Reading a mixed greasy and polar protein surface: helix edits against a bacterial DUF1579 domain

The target is a DUF1579 domain-containing protein from bacteria, and the site on it poses a two-sided problem. Strands present a greasy, largely aromatic patch, which favors large nonpolar side chains that shield it from water. Loops around the patch present polar groups and a positive charge, which favor partners that can hydrogen-bond or carry the opposite charge. A binder has to serve both without letting one crowd out the other. Every structure and every outcome below is computed, not measured: a model builds each interface, and the effect on binding is predicted from it.

Target sequence: MLSFVSTAQNGSTDYEPSKDFPFGKVNPEAPKQLKDFAPLIGICDCKSETRNQDKSWAEPVNMIWKWKYIMNGLAVQDETLKEDGRHSGSIRQYSQDSARWYVHYYSSASISTTLSTWEGNKKGNDIVLYREQKAPNGMDGFYRLTFSNISDQGFNWIGEWVTRDESFSYPTWKIACIKRKK

Starting binder, a 65-residue minibinder: SEEDELEDEAKLLAQIRQALRDYERAKRRGGGSNKAAVDEALFVLFFIIDLYKFMRRERLARLAQ

Folding the sequences together gives this model.
């Protein structure tokens, strides 16, 4: 009965959030790409700006962005808490079979039986995620989310509509984050 | 081709004209009570203007090479 004494089959939780690691840890058995979000793990204080219809940027909204490892370090979860009451979160998983991240997004501002989905990868020092989206004039393209300037100090995030070849971009949402030190 | 690009730009100009009409109609109908429709129309108008300017700029830059 040798295979039945494997302690790995009993659902190890060594990488879950705990008192010693409040935001969890990456699982060493996970795909290496699970470390793509490692610099973001923790709590960030952010300013979120949406673009007005006249192309000016609205006044920034303060936002807390929390990031943790979940599923015993096999996935990433985030939560945004904004001063305007529009809260959101995502569950992020990396698939070795398709060689990409899958992200499932939900929001207090738009409750639905289905979740927005995003796909993408780390590109150089950035993380870039896409969702197919037609422009207001019906042109095919994507909404593109870019995490950039990622460090232990924080990161930037921008949402843009882009043409299919990405030669044209129209930014509509940007967030600048400073990571809390602890 | 340049001829195809010019046709695409002409289509965008026609869309700009339509978006302007839609914006003006939404503004007239609503006064203050139609803000969401006015905002949506204005967003569409400015988006298409920027796309048109981009496509024209790219075409002119290629011709200058």
């Amino acid at each position: 009965m040798l295979s039945f004494v494997s302690t790995a089959q009993n659902g190890s939780t060594d990488y879950e959030p705990s008192k010693d690691f409040p935001f969890g840890k990456v699982n060493p058995e996970a795909p290496k790409q699970l470390k793509d979000f490692a610099p973001l793990i923790g709590i960030c204080d952010c300013k979120s700006e949406t673009r007005n219809q006249d192309k000016s940027w609205a006044e920034p909204v303060n936002m807390i962005w929390k990031w943790k490892y979940i599923m015993n370090g096999l996935a990433v979860q985030d939560e945004t808490l904004k001063e305007d009451g529009r809260h959101s979160g995502s569950i992020r998983q990396y698939s070795q079979d398709s060689a990409r991240w899958y992200v499932h997004y939900y929001s207090s501002a738009s409750i639905s039986t289905t979740l927005s989905t995003w796909e993408g990868n780390k590109k150089g020092n950035d993380i870039v995620l896409y969702r197919e989206q037609k422009a207001p004039n019906g042109m095919d393209g994507f909404y593109r989310l870019t995490f950039s300037n990622i460090s232990d100090q924080g990161f930037n995030w921008i949402g843009e509509w882009v043409t299919r070849d990405e030669s044209f971009s129209y930014p509509t949402w940007k967030i600048a984050c400073i990571k809390r030190k602890k | 081709s340049e001829e195809d690009e010019l046709e695409d730009e002409a289509k965008l100009l026609a869309q700009i004209r339509q978006a302007l009409r839609d914006y003006e109609r939404a503004k007239r109908r609503g006064g203050g009570s139609n803000k969401a429709a006015v905002d949506e129309a204005l967003f569409v108008l400015f988006f298409i203007i920027d796309l048109y300017k981009f496509m024209r700029r790219e075409r002119l830059a290629r011709l200058a090479q």

On the target, the strand residues at the site are Ala135, Met139, Trp161, Phe168 and Tyr170; the loop residues are Gln53, Asp54, Lys55, Pro136, Asn137 and Ser167. On the binder, helix 2 makes most of the contacts. Its Phe47 lies against Ala135, Pro136, Trp161, Phe168 and Tyr170, while its Asp50 forms a salt bridge with Lys55. Helix 1 contributes Gln15, which hydrogen-bonds to Asn137. This starting binder is the first current lead, and each mutant is compared with the lead of its moment.

1. Binding to the target is what is examined for the p.Asp39Glu/p.Phe54Tyr mutant, and the predicted result is a loss relative to the current lead. Both positions are on helix 2. Asp39 lies against the target's Gln53, and Glu39 still does. Phe54 covers Ser167 and Phe168; Tyr54 keeps that cover and adds hydrogen bonds to Ser167, to both its side chain and its backbone. The contacts therefore do not explain the loss, and with two edits made together neither can be blamed. The lead stays as it was.

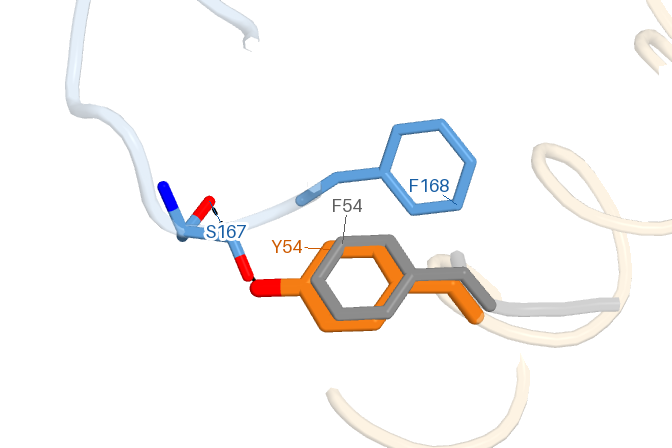
Close-up of p.Phe54Tyr beside target residues Ser167 and Phe168, with the old side chain gray, the new one orange and the target's residues blue. Dashes in these pictures mark polar contacts in a single prediction; the discussion ignores those that don't recur across predictions.

2. Annotation for p.Val44Thr, on helix 2: probably a better binder than the current lead, by prediction. Val44 rests on the target's Pro136, and Thr44 does the same. The one recorded difference is next door, where the binder's Phe43 now also reaches the target's Thr172. Threonine is close to valine in size but carries a hydroxyl, so a plausible inference is that this loop-facing spot accepts some polarity as long as the side chain stays small. The contacts alone say little more. The mutant becomes the current lead.

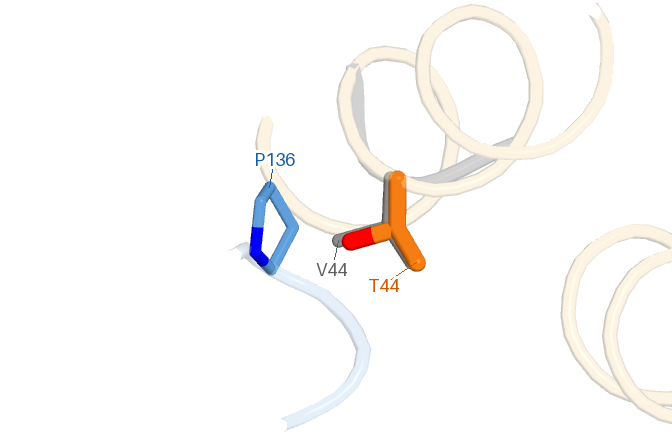
Close-up of p.Val44Thr beside target residue Pro136.

3. The edit p.Phe43Thr is predicted to weaken binding greatly compared with the current lead. Phe43, on helix 2, touches the target's Gln53, Pro136, Tyr170 and Thr172. Thr43 keeps only a marginal contact with Gln53, and the binder's Asp50 loses its contact with Phe168. The likely reason is that a small side chain leaves uncovered what the phenylalanine ring had covered, with nothing else in this mutant making up for it. The lead is unchanged.

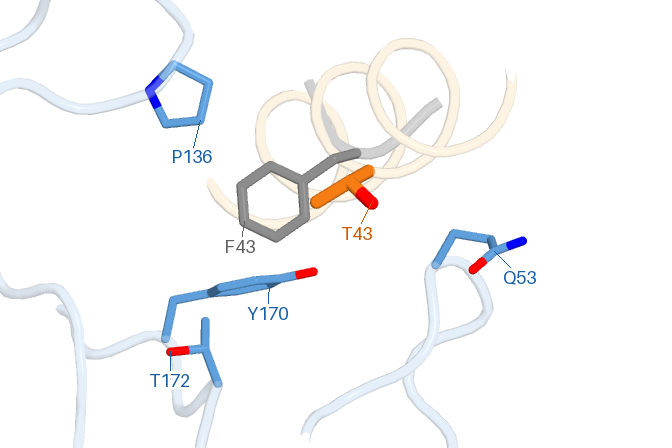
Close-up of p.Phe43Thr beside target residues Gln53, Pro136, Tyr170 and Thr172.

4. Predicted binding strength for the p.Asp50Leu/p.Leu51Phe mutant seems far lower than for the current lead. In the lead, Asp50 pairs its negative charge with the target's Lys55 and also touches Phe168 and Tyr170, while its helix 2 neighbor Leu51 covers Met139 and Phe168. The model does not place either new side chain reliably, so no new contacts can be read. Leucine cannot form the salt bridge, which may well matter, but the larger ring at 51 arrives at the same time and the two effects cannot be separated. The lead stays.

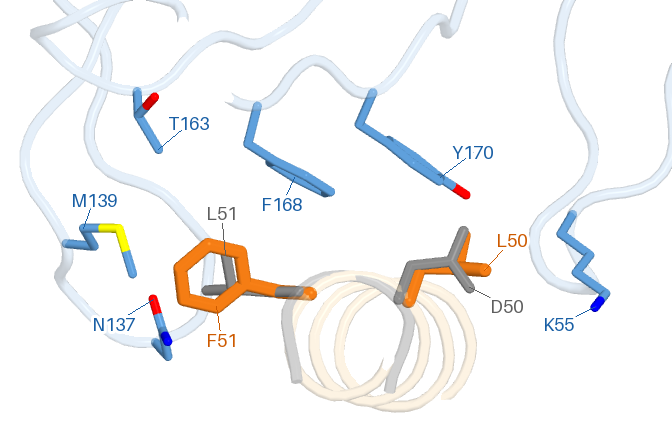
Close-up of p.Asp50Leu/p.Leu51Phe, with target residues including Lys55, Met139, Phe168 and Tyr170.

5. Given p.Phe47Ser, the model would expect binding that is severely diminished relative to the current lead. Phe47 sits on helix 2 in the middle of the greasy patch, against the target's Ala135, Pro136, Trp161, Phe168 and Tyr170. The position of Ser47 is too uncertain to assign it any contact. Serine is small and polar, so the inference is that it can neither fill the space left by the ring nor suit such nonpolar surroundings. The lead carries on unchanged.

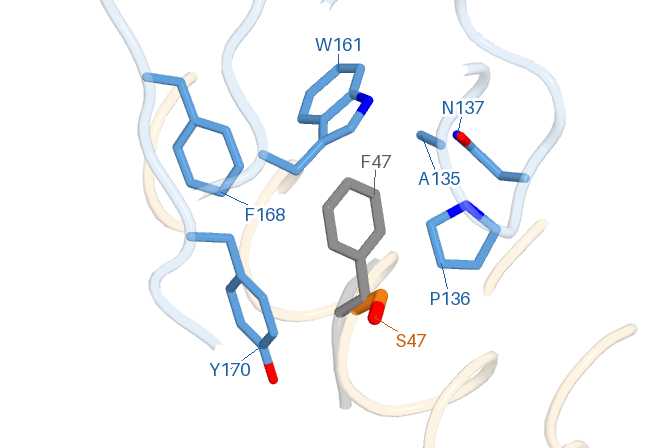
Close-up of p.Phe47Ser, laid onto the earlier design's pose, with target residues Ala135, Pro136, Asn137, Trp161, Phe168 and Tyr170.

6. Binding to the target is what is examined for the p.Leu51Lys mutant, and the predicted result is a large loss relative to the current lead. Leu51, on helix 2, covers the target's Met139 and Phe168, both nonpolar. Lys51 has no dependable placement in the model. A likely reason is charge: lysine's positive end gains nothing from a greasy neighborhood and pays a price for leaving water. The lead is kept.

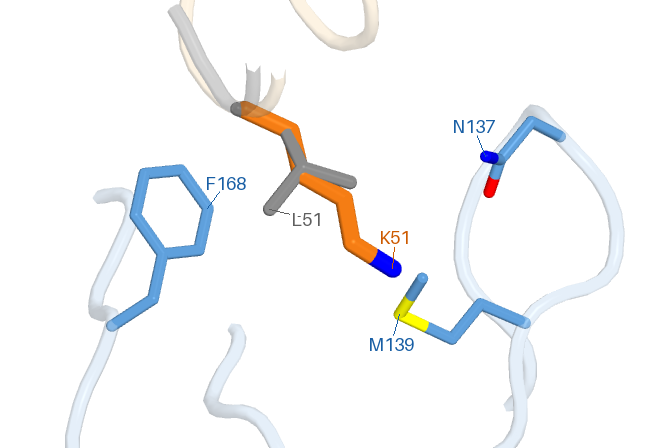
Close-up of p.Leu51Lys, laid onto the earlier design's pose, with target residues Asn137, Met139 and Phe168.

7. Annotation for p.Phe54His, on helix 2: probably a neutral change against the current lead, by prediction. Phe54 lies on the target's Ser167 and Phe168. His54 keeps both contacts and adds a hydrogen bond to Ser167. Histidine is also an aromatic ring, though a more polar one, so the inference is that the packing survives and the extra bond brings no clear net benefit. With no predicted gain, the edit is not carried forward.

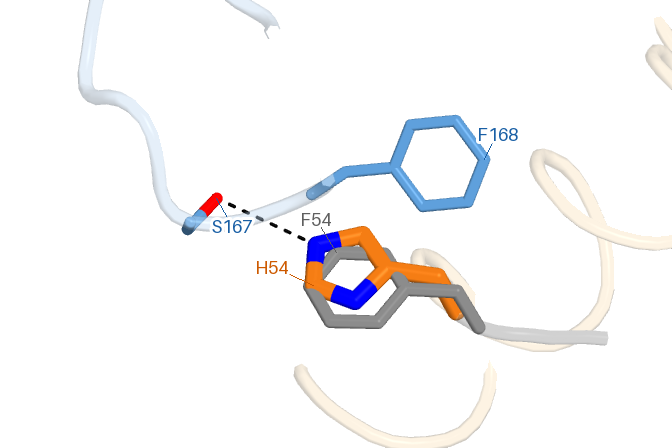
Close-up of p.Phe54His beside target residues Ser167 and Phe168.

8. The edit p.Phe47Leu is predicted to weaken binding greatly compared with the current lead. Phe47 on helix 2 touches five target residues. Leu47 still reaches Pro136 and Tyr170 but loses Ala135, Trp161 and Phe168, and the binder's Asp50 no longer packs against Lys55. Leucine is greasy but smaller than phenylalanine and has no ring, so hydrophobic character alone appears not to be enough here; size, aromaticity or both seem to count. The lead remains.

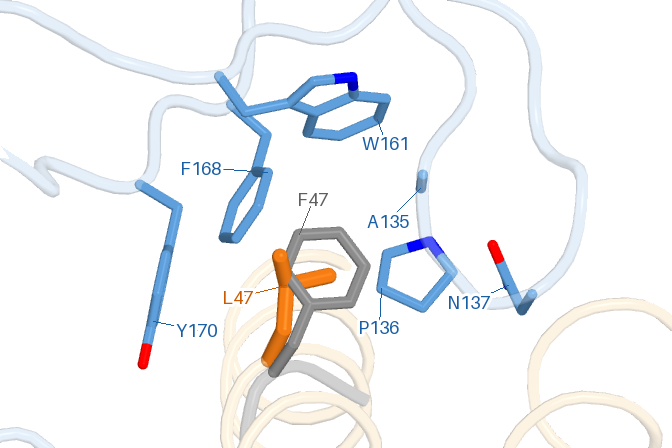
Close-up of p.Phe47Leu, with target residues Ala135, Pro136, Asn137, Trp161, Phe168 and Tyr170.

9. Predicted binding strength for the p.Leu12Tyr/p.Phe46Trp mutant seems far lower than for the current lead. Leu12, on helix 1, makes only slight contact with the target's Asn137, whereas Tyr12 settles against Met139. Phe46, on helix 2, touches Asp54 and Lys55, and Trp46 touches the same pair. Elsewhere, the binder's Asp50 loses Phe168. Both edits add bulk, and one possibility is that this disturbs the fit nearby, but the contacts do not show which edit is responsible. The lead stays in place.

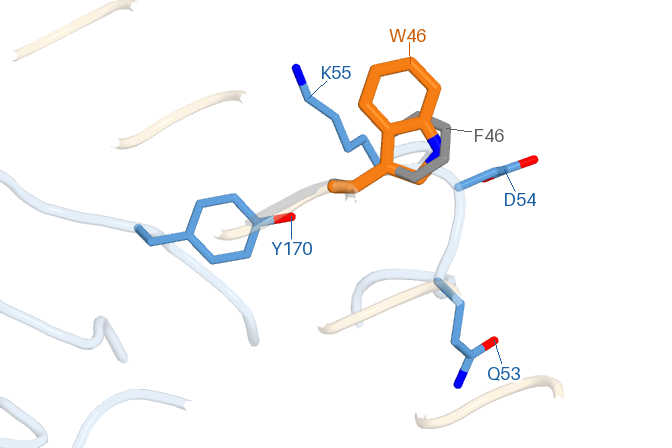
Close-up of p.Phe46Trp, with target residues Gln53, Asp54, Lys55 and Tyr170.

10. Given p.Leu51Val, the model would expect binding that is severely diminished relative to the current lead. Like Leu51, Val51 on helix 2 touches the target's Met139 and Phe168. The only recorded loss is at the binder's Phe43, which no longer reaches Thr172. That is a small change for so large a predicted drop, and the contacts do not fully explain it. Valine is shorter than leucine, so it may simply fill the space less well. The lead is unaltered.

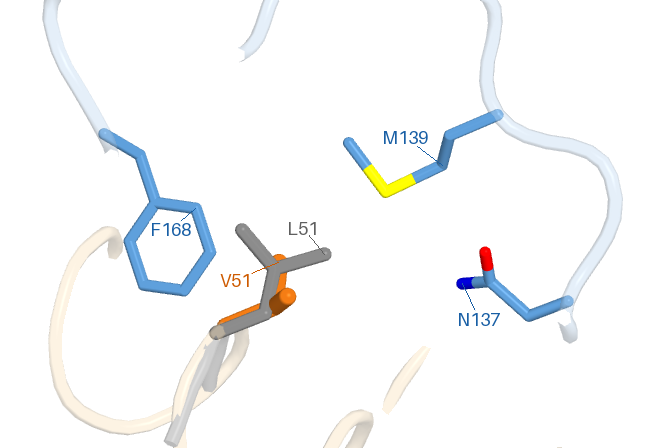
Close-up of p.Leu51Val, with target residues Asn137, Met139 and Phe168.

11. Binding to the target is what is examined for the p.Phe43Tyr/p.Ile48Ala mutant, and the predicted result is a loss relative to the current lead. Both positions are on helix 2. Tyr43 keeps Gln53 and Pro136 but gives up the Tyr170 and Thr172 contacts of Phe43. Ile48 rests on the target's Asn137; Ala48 touches nothing consistently, though the binder's Phe47 picks up Asn137 instead. Reduced coverage is the plausible reason, and it cannot be divided between the two edits. The lead is retained.

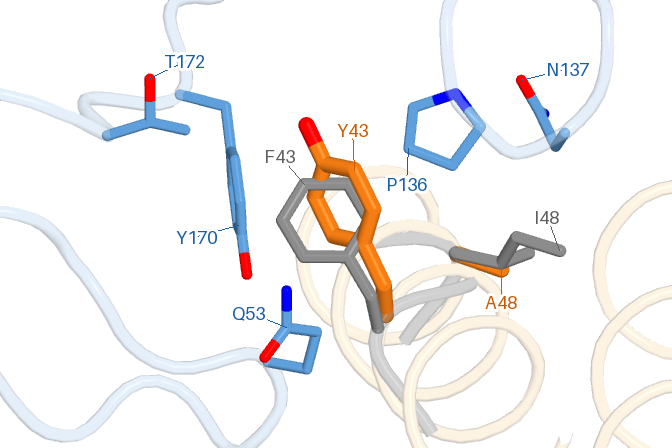
Close-up of p.Phe43Tyr/p.Ile48Ala, with target residues Gln53, Pro136, Asn137, Tyr170 and Thr172.

12. Annotation for p.Thr44Trp, on helix 2: probably a much worse binder than the current lead, by prediction. Thr44 makes a modest contact with the target's Pro136. Trp44 cannot be located with any certainty, so its contacts remain unknown. Tryptophan is far larger than threonine, and the simplest inference is that this spot has no room for it. The threonine stays in the lead.

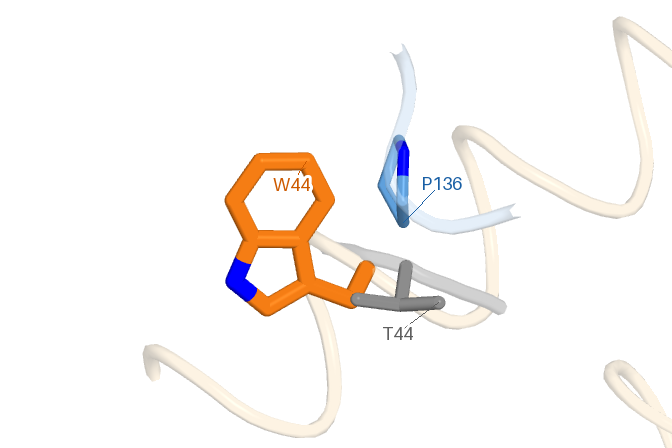
Close-up of p.Thr44Trp beside target residue Pro136.

13. The edit p.Ile48Phe is predicted to weaken binding greatly compared with the current lead. Ile48 on helix 2 touches the target's Asn137; Phe48 keeps that contact and adds Pro136. Its neighbors pay for it: the binder's Phe43 loses Pro136 and Thr172, and Thr44 loses Pro136. The inference is that the bulkier ring takes over surface its neighbors were using, so a contact gained in one place costs several in others. The lead is not replaced.

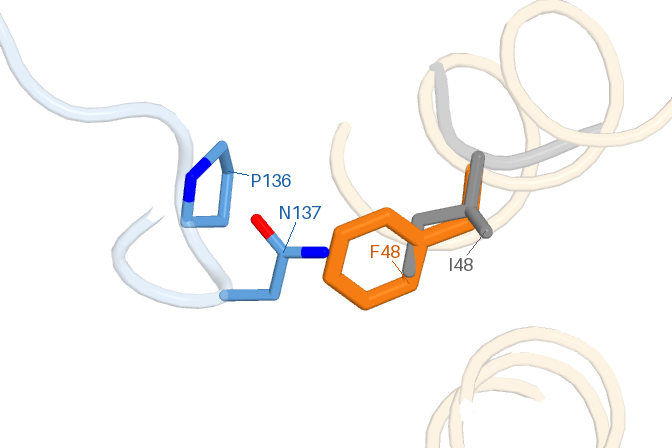
Close-up of p.Ile48Phe beside target residues Pro136 and Asn137.

14. Predicted binding strength for the p.Phe43Gly/p.Phe46Asn mutant seems higher than for the current lead. On helix 2, Phe43 touches the target's Gln53, Pro136, Tyr170 and Thr172, while Gly43 only grazes Gln53 and Tyr170. Phe46 touches Asp54 and Lys55; the side chain of Asn46 keeps Lys55 and hydrogen-bonds to the backbone of Gln53. The binder's Leu42 also gains Asp54. A polar side chain plausibly suits this polar loop, but the gain belongs to the pair. Since p.Phe43Thr alone is predicted to be costly, the contacts leave open why glycine is tolerated here. This mutant becomes the current lead.

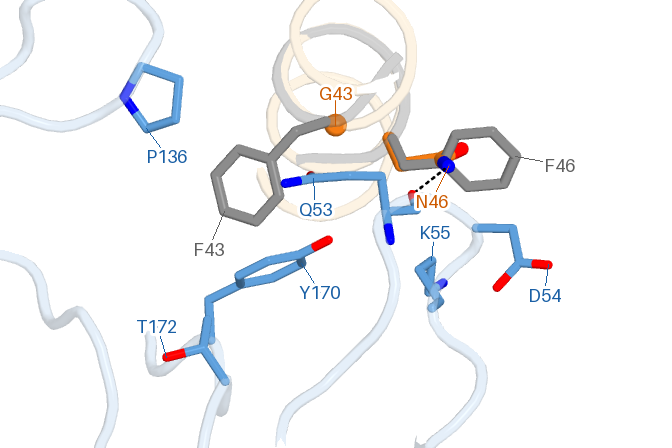
Close-up of p.Phe43Gly/p.Phe46Asn, with target residues Gln53, Asp54, Lys55, Pro136, Tyr170 and Thr172.

15. Given p.Asp8Met/p.Glu40Lys, the model would expect binding that is essentially unaltered relative to the current lead. Asp8, on helix 1, has no lasting contact with the target, and Met8 manages only a faint one with Met139. On helix 2, neither Glu40 nor Lys40 holds any steady contact. Little changes at the interface, which fits the flat result, although two small opposing effects cannot be excluded. The lead stays the same.

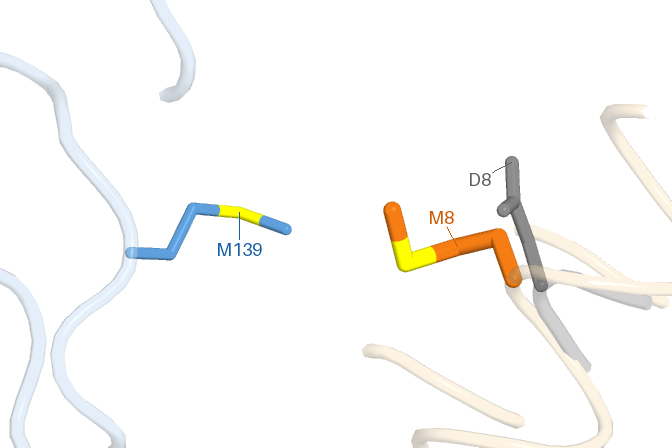
Close-up of p.Asp8Met beside target residue Met139.

16. Binding to the target is what is examined for the p.Phe47His mutant, and the predicted result is a large loss relative to the current lead. Phe47 on helix 2 still covers Ala135, Pro136, Trp161, Phe168 and Tyr170 of the target. The model gives His47 no trustworthy position. Histidine keeps an aromatic ring but a smaller and more polar one, so the inference is that a ring by itself does not satisfy this greasy pocket. The lead holds.

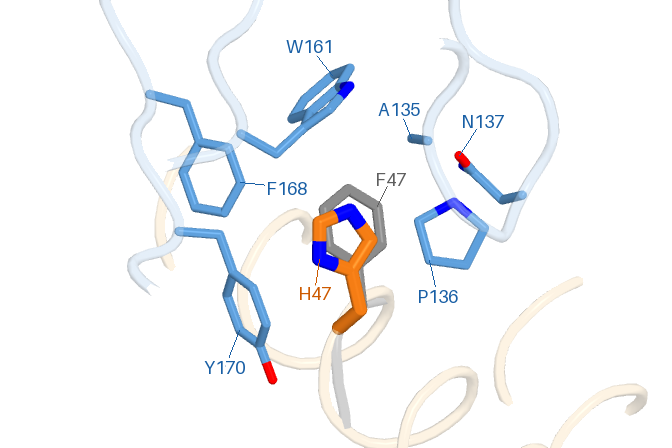
Close-up of p.Phe47His, laid onto the earlier design's pose, with target residues Ala135, Pro136, Asn137, Trp161, Phe168 and Tyr170.

17. Annotation for p.Asp50Arg, on helix 2: probably a much worse binder than the current lead, by prediction. Asp50 forms a salt bridge with the target's Lys55 and touches Phe168 and Tyr170. Arg50 has no clear position in the model. The likely reason is plain: the edit reverses the charge, replacing attraction to a lysine with repulsion. The lead keeps its aspartate.

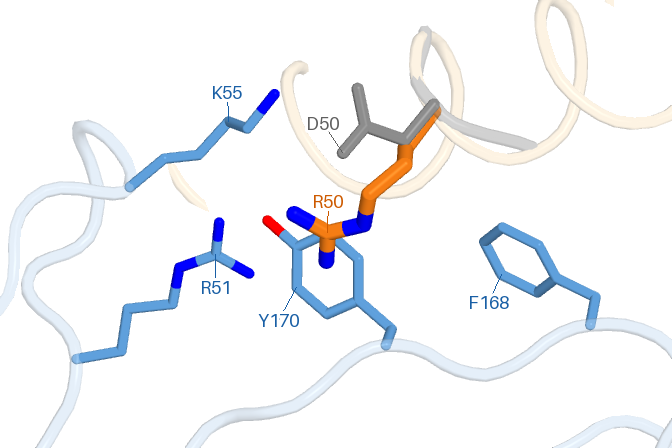
Close-up of p.Asp50Arg, laid onto the earlier design's pose, with target residues Arg51, Lys55, Phe168 and Tyr170.

18. The edit p.Phe54His, now made in the newer lead, is predicted to have no real effect on binding. As before, Phe54 on helix 2 touches the target's Ser167 and Phe168, and His54 keeps both while adding a hydrogen bond to Ser167. The same reading serves: an aromatic ring is preserved, and the added bond is not worth a visible gain. The lead keeps its phenylalanine.

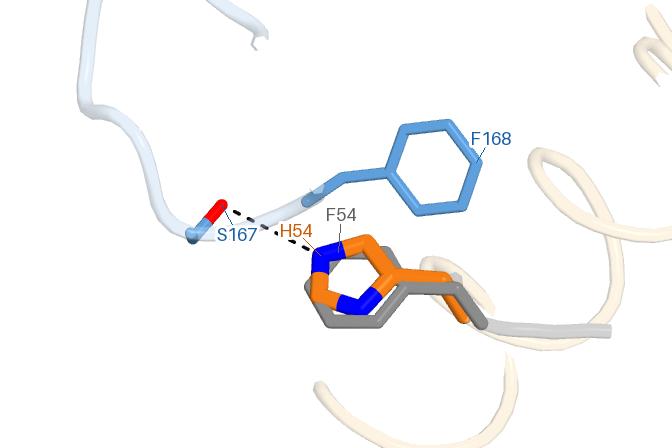
Close-up of p.Phe54His beside target residues Ser167 and Phe168.

The best design overall is therefore the p.Phe43Gly/p.Phe46Asn mutant, which also carries the earlier p.Val44Thr. It is predicted to bind far better than the starting binder, and its modelled interface is a confident one. Whether it binds in reality is unknown.

Final binder: SEEDELEDEAKLLAQIRQALRDYERAKRRGGGSNKAAVDEALGTLNFIIDLYKFMRRERLARLAQ

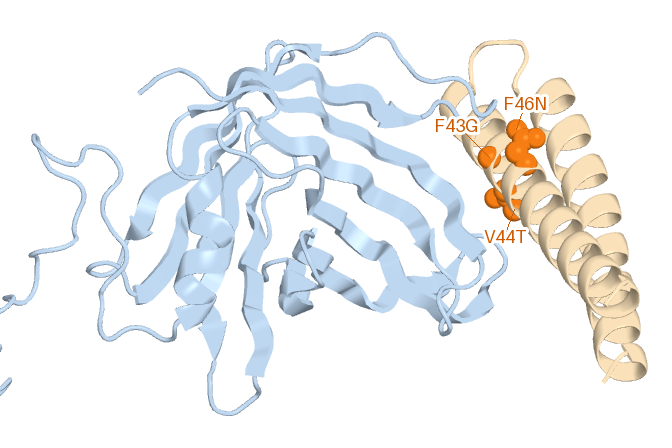
The whole final complex, with the target pale blue, the binder pale orange, and the side chains that differ from the start shown as orange spheres.

What does this target want from a binder? The predictions favor a helix with a firm greasy center and a more polar edge. At the center, position 47 needs phenylalanine: serine, leucine and histidine are all predicted to be far worse, so size, greasiness and probably the ring matter together. Position 51 favors leucine; valine and lysine each cost a great deal, and phenylalanine fails in a pair that also removes Asp50. Position 50 favors a negative charge facing the target's Lys55, and a positive one there is to be avoided.

Around that center, restraint pays. Position 44 favors a small side chain, with threonine ahead of valine and tryptophan far behind. Position 48 favors isoleucine over phenylalanine, while alanine is tested only alongside another edit. Position 54 accepts phenylalanine or histidine equally; tyrosine appears only in a losing pair, so its own effect is unknown. Near the target's Gln53 and Lys55, asparagine at 46 looks promising, but only together with glycine at 43, and threonine at 43 without that partner is predicted to do badly. Gln15 and Leu42 touch the target but are never varied, so their importance remains untested.

The wider lesson is to judge a contact by what it costs its neighbors. Added bulk or an added hydrogen bond can look attractive on its own and still bring no predicted gain.